# Designing a minibinder against a Pseudomonas phage protein

The target is the phage tail assembly chaperone-like domain-containing protein from Pseudomonas.

Target sequence: MNELTLLFSPSTCGAYVPSINHSDIPGDVIEIPKAYWLSLLQQLAVSPKRVAANPDNGYPILVDPPALTQAHASENEYAWRNAQLTATDRLIARDRDEMDDGGGTTLDQTQYTQLQAYRRALRDWPQDEHFPTIEYRPVTPPWLVGQL

Starting binder: SISKKEVLLMVLKALGKAKSVEEFLKMIKRIYEELKDRMSKEFREMYEKDLKKSEEYLEKGGDDEDEVLIVFFQP

Every structure and every effect on binding described here comes from a prediction model, with nothing measured in a laboratory.

## 1. I70->M

Q: Binder I70, in helix 4, rests against target L6, A15, V17, K34 and W37. Does binding get worse or better with I70->M?

A: Neither, by prediction, so the starting design remains the parent, the best so far. Methionine loses target A15 and V17 but adds a backbone hydrogen bond to W37. The site seems to accept another hydrophobic side chain.

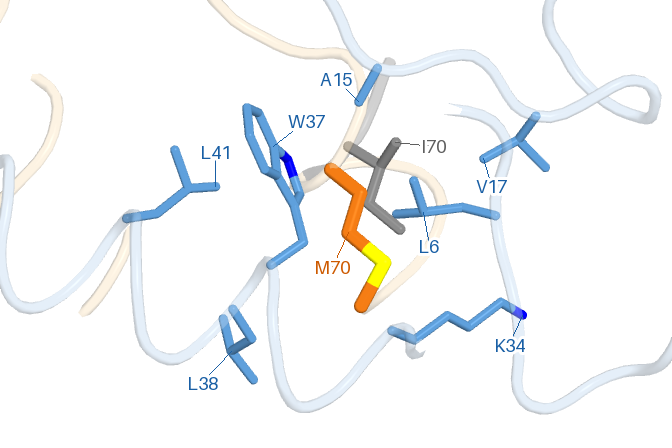
I70->M, with the old side chain gray, the new one orange, and target residues including L6, V17 and W37 blue. Each close-up shows one of several predicted models, with close polar atoms joined by dashes; only those that persist from model to model count as bonds in the text.

## 2. K5->I

Q: In helix 1, binder K5 touches target L44 and hydrogen-bonds to the backbone of S47 and K49. What is the net effect of K5->I?

A: A large predicted loss in binding. Isoleucine touches only target A45, and binder L9 loses target V46. The likely cause is the missing amino group, which anchored lysine to the target loop.

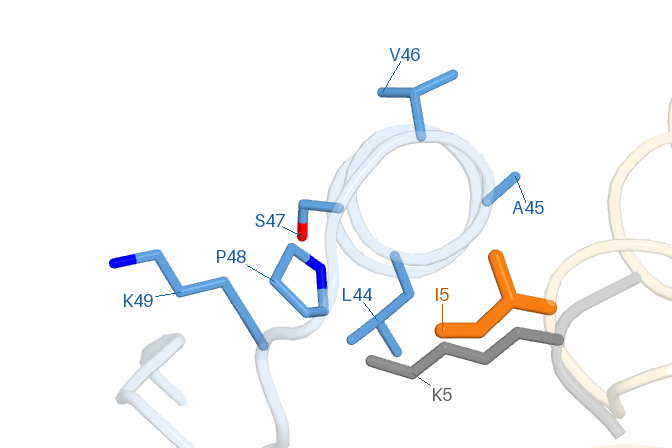
K5->I beside target L44, A45, S47 and K49.

## 3. K5->G

Q: Should we expect K5->G, replacing that same link to target L44, S47 and K49, to leave binding intact or change it?

A: Change it, for the worse in the model, though less than isoleucine does. Glycine only grazes target A45. Both replacements forfeit the loop hydrogen bonds, which suggests these matter.

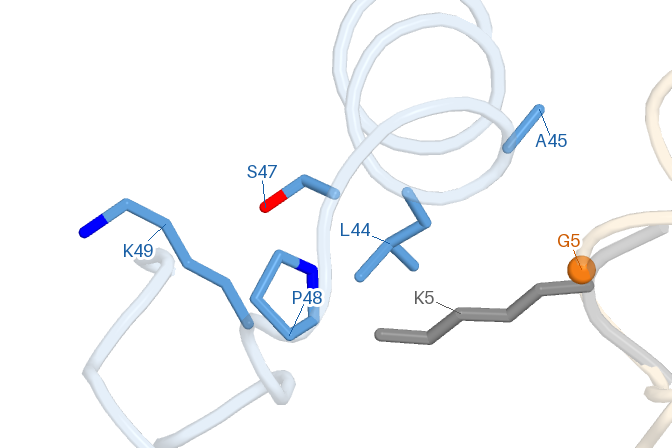
K5->G beside target A45, S47 and K49.

## 4. F72->L

Q: Binder F72, in helix 4, has no lasting contact with the target. Does binding get worse or better with F72->L?

A: Better, the model predicts, and this mutant becomes the parent. Leucine also stays off the target, so the contacts do not explain the gain.

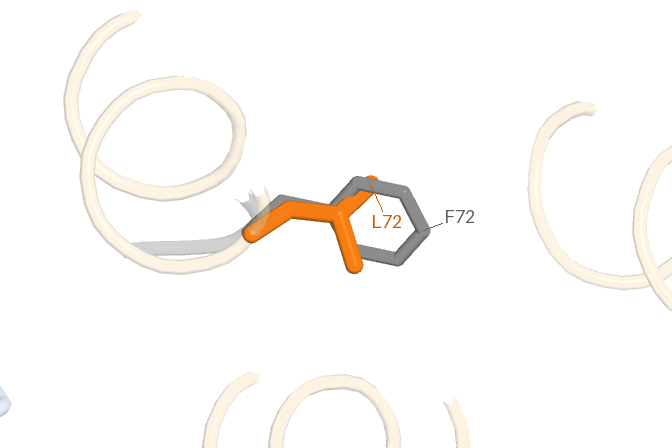
F72->L, with no target residue near enough to draw.

## 5. D66->E/F73->Y

Q: In helix 4, binder D66 lies against target L38, while binder F73 brushes target W37. What is the net effect of D66->E/F73->Y?

A: No net effect is predicted, and the parent stays. Glutamate keeps target L38, and tyrosine reaches L41 and L44. Binder L69 loses target L41, so perhaps one contact simply replaces another.

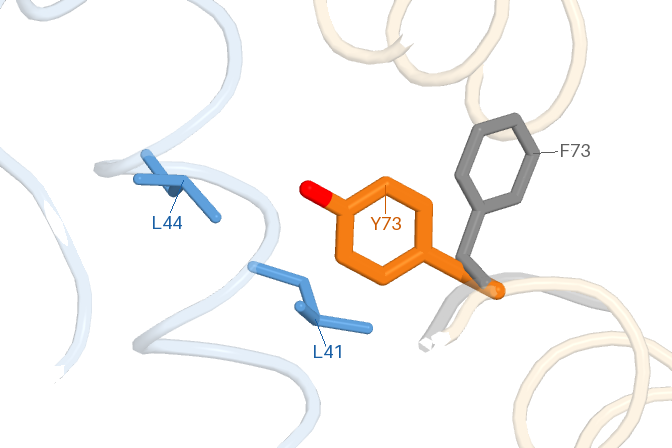
F73->Y beside target L41 and L44.

## 6. L12->D

Q: Binder L12, in helix 1, leans on target Q42. Should we expect L12->D to leave binding intact or change it?

A: Change it, and greatly for the worse in the prediction. Aspartate hardly reaches target Q42. A short, charged side chain probably covers this largely hydrophobic target helix poorly.

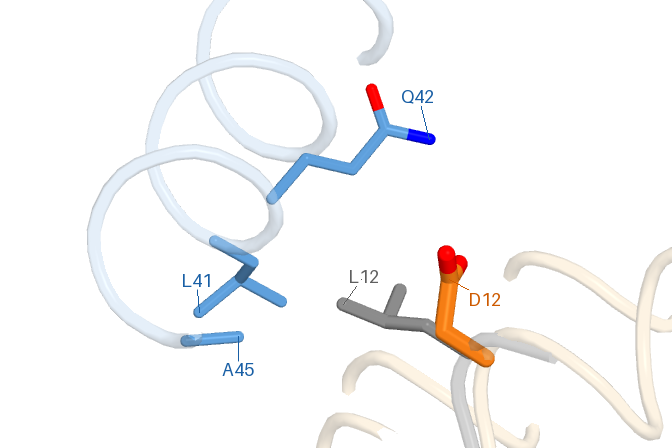
L12->D beside target L41, Q42 and A45.

## 7. V68->W/P75->I

Q: Binder V68, in helix 4, makes no consistent target contact, while the terminal P75 sits against target W37 and V51. Is binding worse or better with V68->W/P75->I?

A: Far worse, by prediction. The model cannot place the binder reliably, leaving no contacts to interpret, and this mutant alone cannot tell us which substitution is responsible.

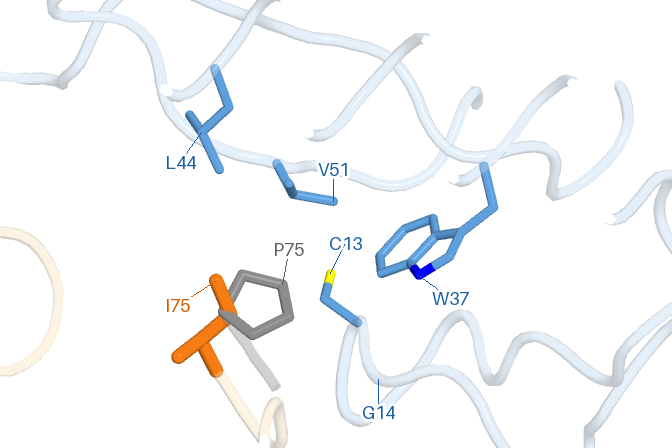
P75->I with target G14, W37 and V51.

## 8. E67->Y

Q: Binder E67, in helix 4, touches target V17, hydrogen-bonds to S19 and forms a salt bridge with K34. What is the net effect of E67->Y?

A: Essentially none on predicted binding. Tyrosine trades those polar links for hydrogen bonds to the backbone of target N2, E3 and T5. Binder D66 picks up a salt bridge with target K34, which may help compensate.

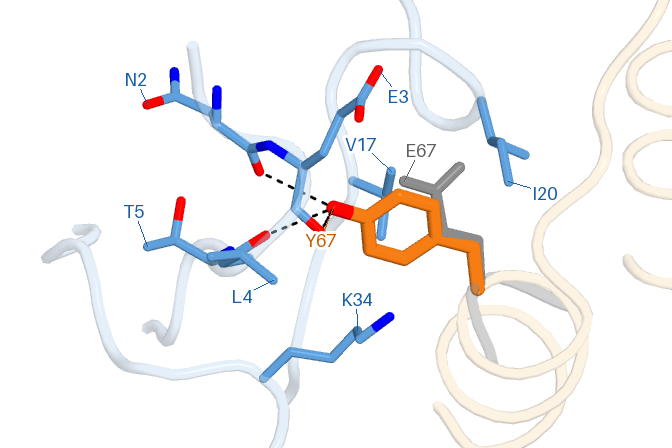
E67->Y among target N2, E3, T5, V17 and K34.

## 9. D66->I

Q: Binder D66 contacts target L38. Should we expect D66->I to leave binding intact or change it?

A: Leave it intact, says the model. Isoleucine lies against target K34 instead, suggesting that this position does not need a negative charge.

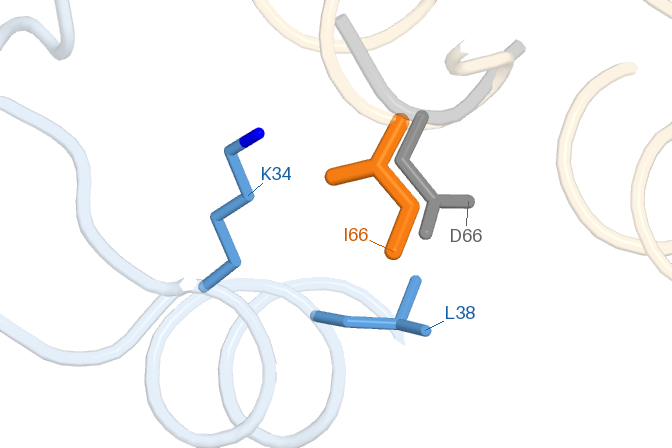
D66->I beside target K34 and L38.

## 10. P75->F

Q: Binder P75 ends the chain against target W37 and V51. Does binding get worse or better with P75->F?

A: Most likely neither, as modelled. Phenylalanine settles on target L44 instead, so the tail appears able to use different hydrophobic spots.

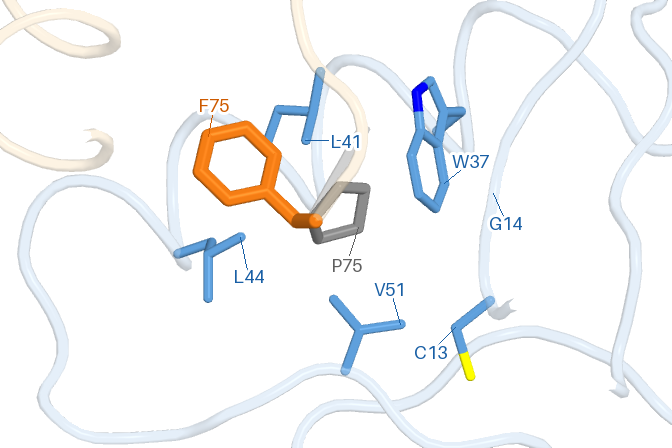
P75->F among target W37, L44 and V51.

## 11. V68->N

Q: Binder V68 has no regular partner on the target. What is the net effect of V68->N?

A: A large predicted loss, with no reliable placement of the binder. Both mutants that replace this valine share that fate. It may support the binder's own fold, in a space unsuited to polar asparagine or bulky tryptophan.

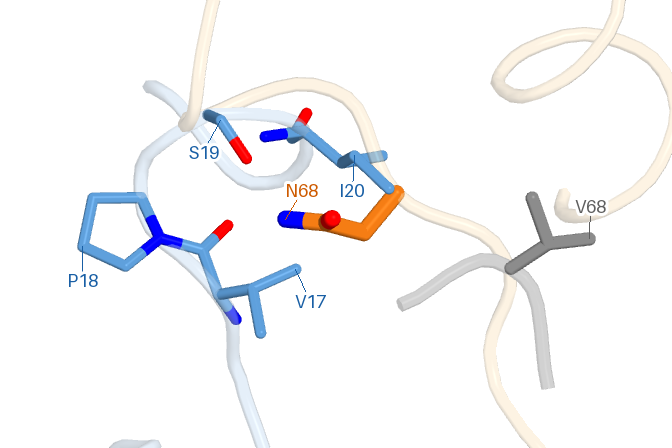
V68->N laid onto the parent's pose, near target V17, P18, S19 and I20.

## 12. K60->R

Q: Binder K60, in helix 3, just skims target H22. Should we expect K60->R to leave binding intact or change it?

A: Leave it intact, in the prediction. Arginine gains a hydrogen bond to target H22, but competition from water may make that bond worth little.

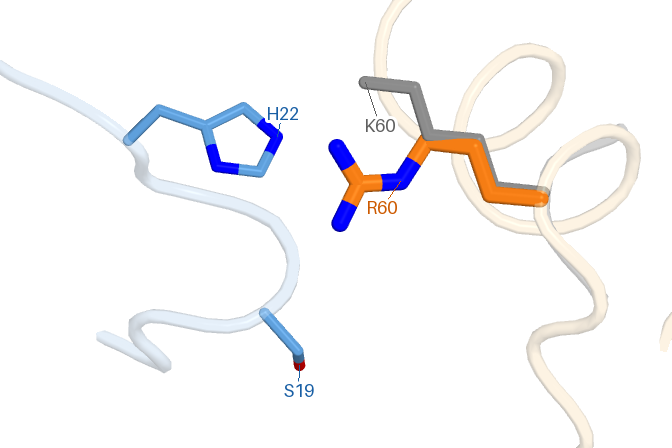
K60->R beside target S19 and H22.

## 13. V71->E

Q: Binder V71, in helix 4, rests on target I20. Is binding worse or better with V71->E?

A: Neither is predicted. Glutamate keeps target I20 and hydrogen-bonds to N21 and the V17 backbone. The cost of partly burying a charge may cancel those gains.

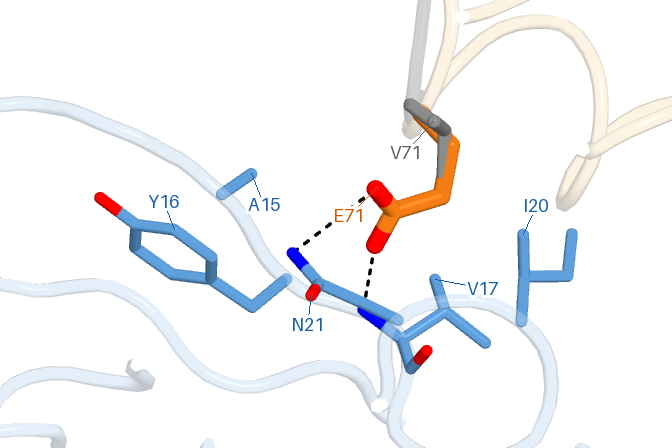
V71->E beside target V17, I20 and N21.

## 14. L12->T/Y57->F

Q: Binder L12 meets target Q42, and binder Y57, in helix 3, meets target I20. What is the net effect of L12->T/Y57->F?

A: A net loss in predicted binding. Phenylalanine retains target I20, whereas threonine scarcely reaches Q42. That points toward binder position 12, although neither substitution is tested alone.

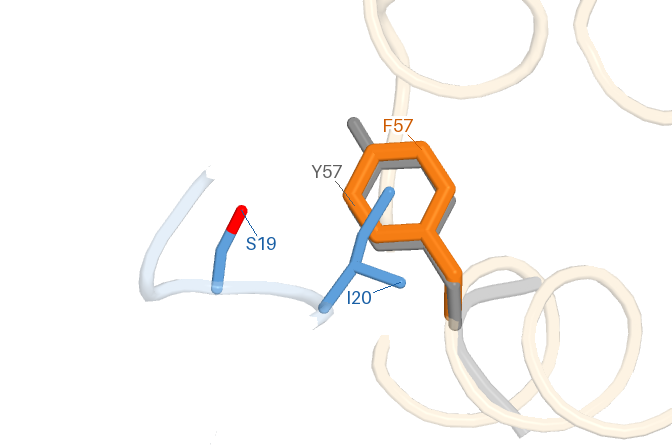
Y57->F beside target S19 and I20.

## 15. L12->Y/V71->Y

Q: Binder L12 and V71 touch target Q42 and I20, respectively. Should we expect L12->Y/V71->Y to leave binding intact or change it?

A: Change it, with far worse binding predicted. Both contacts survive, and the tyrosines add target L38 and N21, so the contacts do not explain the loss. Either ring might be too bulky for its site.

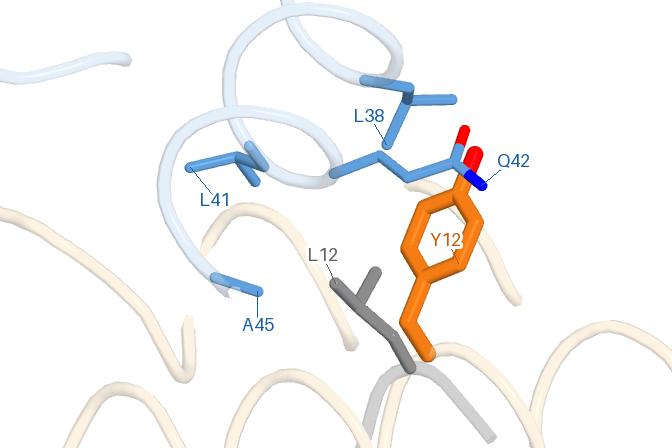
L12->Y beside target L38, L41, Q42 and A45.

## 16. M46->K/D66->E

Q: Binder M46, in helix 3, has no persistent target contact, and binder D66 touches target L38. Does binding get worse or better with M46->K/D66->E?

A: Better, by prediction, and both join F72->L in the parent. Lysine stays off the target and glutamate keeps target L38. Binder Q74 and P75 gain target Y16 and T12, while binder L69 loses target L38 and L41. D66->E brought no gain alongside F73->Y, hinting at a role for lysine, but neither substitution is isolated.

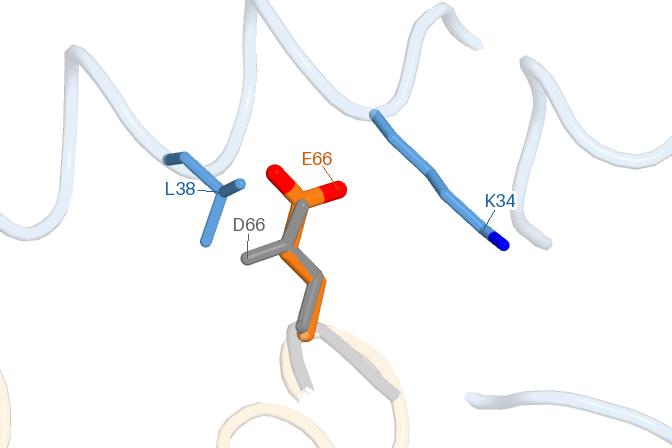
D66->E beside target K34 and L38.

## 17. P75->H

Q: In this parent, binder P75 lies against target T12 and G14. What is the net effect of P75->H?

A: No net effect is computed, so proline stays. Histidine keeps target G14 and hydrogen-bonds to Y16, again suggesting an adaptable tail.

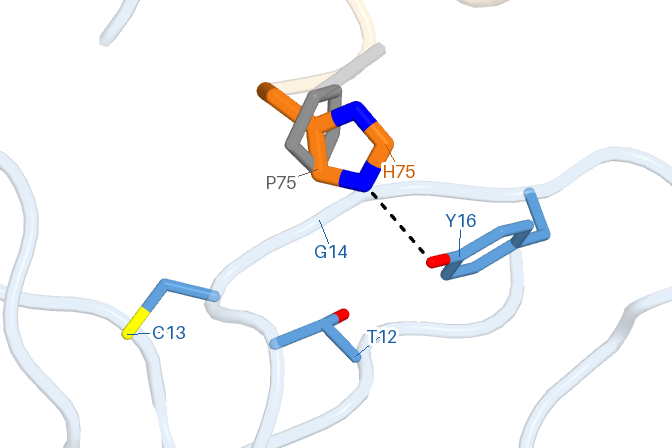
P75->H beside target T12, G14 and Y16.

## 18. D50->N

Q: Binder D50, in helix 3, makes no sustained contact with the target. Should we expect D50->N to leave binding intact or change it?

A: Change it, for the better in the model, and the substitution is kept. Asparagine has no steady target partner either. Binder L69 regains target L41, binder K5 exchanges packing against target L44 for a hydrogen bond to its backbone, and binder L9 loses target V46. Removing the charge may help indirectly, but the contacts leave the cause open.

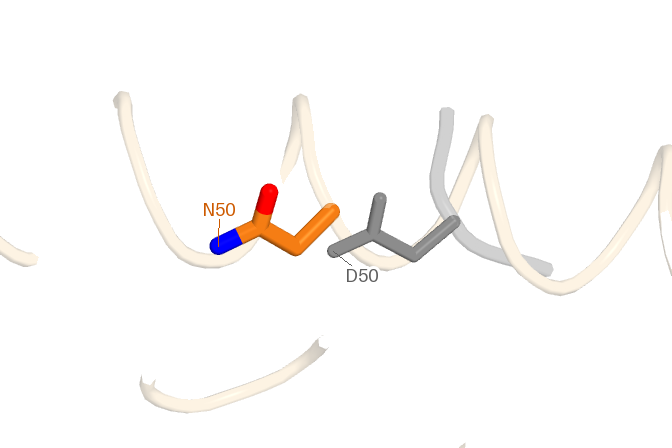
D50->N, with no target residue near enough to draw.

## What the target wants

The best design carries M46->K/D50->N/D66->E/F72->L and is predicted to bind far better than the start, with a confidently modelled interface.

Final binder: SISKKEVLLMVLKALGKAKSVEEFLKMIKRIYEELKDRMSKEFREKYEKNLKKSEEYLEKGGDDEEEVLIVLFQP

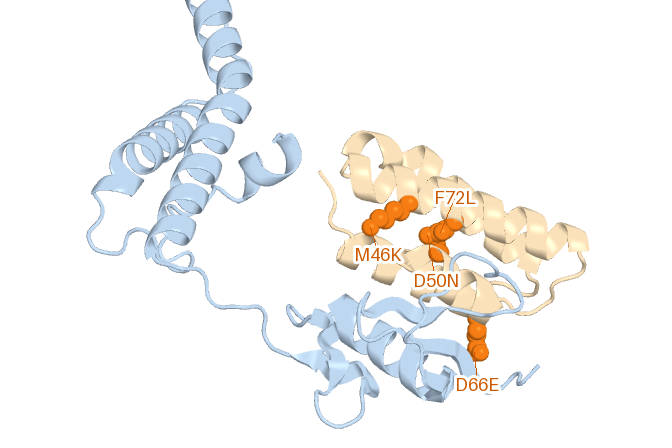
The final complex, with the target pale blue, the binder pale orange and the substituted side chains as orange spheres.

On binder helix 1, the predictions favor lysine at 5, donating hydrogen bonds to the backbone of target L44, S47 and K49, and leucine at 12 against target Q42. Binder L8 and L9, never varied, cover target A45.

On helix 4, they are consistent with a hydrophobic residue at 70, where isoleucine meets target L6, A15, V17, K34 and L38. Binder D64 and E67 pair with target K34, binder K53 pairs with target D24, and binder Y57 and V71 cover target I20. Binder positions 60, 66, 67, 71 and 75 tolerate some variety, but extra hydrogen bonds do not by themselves improve predicted binding.

The predictions also favor K46, N50 and L72 in the binder, all without steady target contacts, with K46 tested only alongside E66. They disfavor removing binder K5, replacing V68, or putting aspartate at 12. Threonine and tyrosine at 12 are suspect too, though each appears only in a double mutant.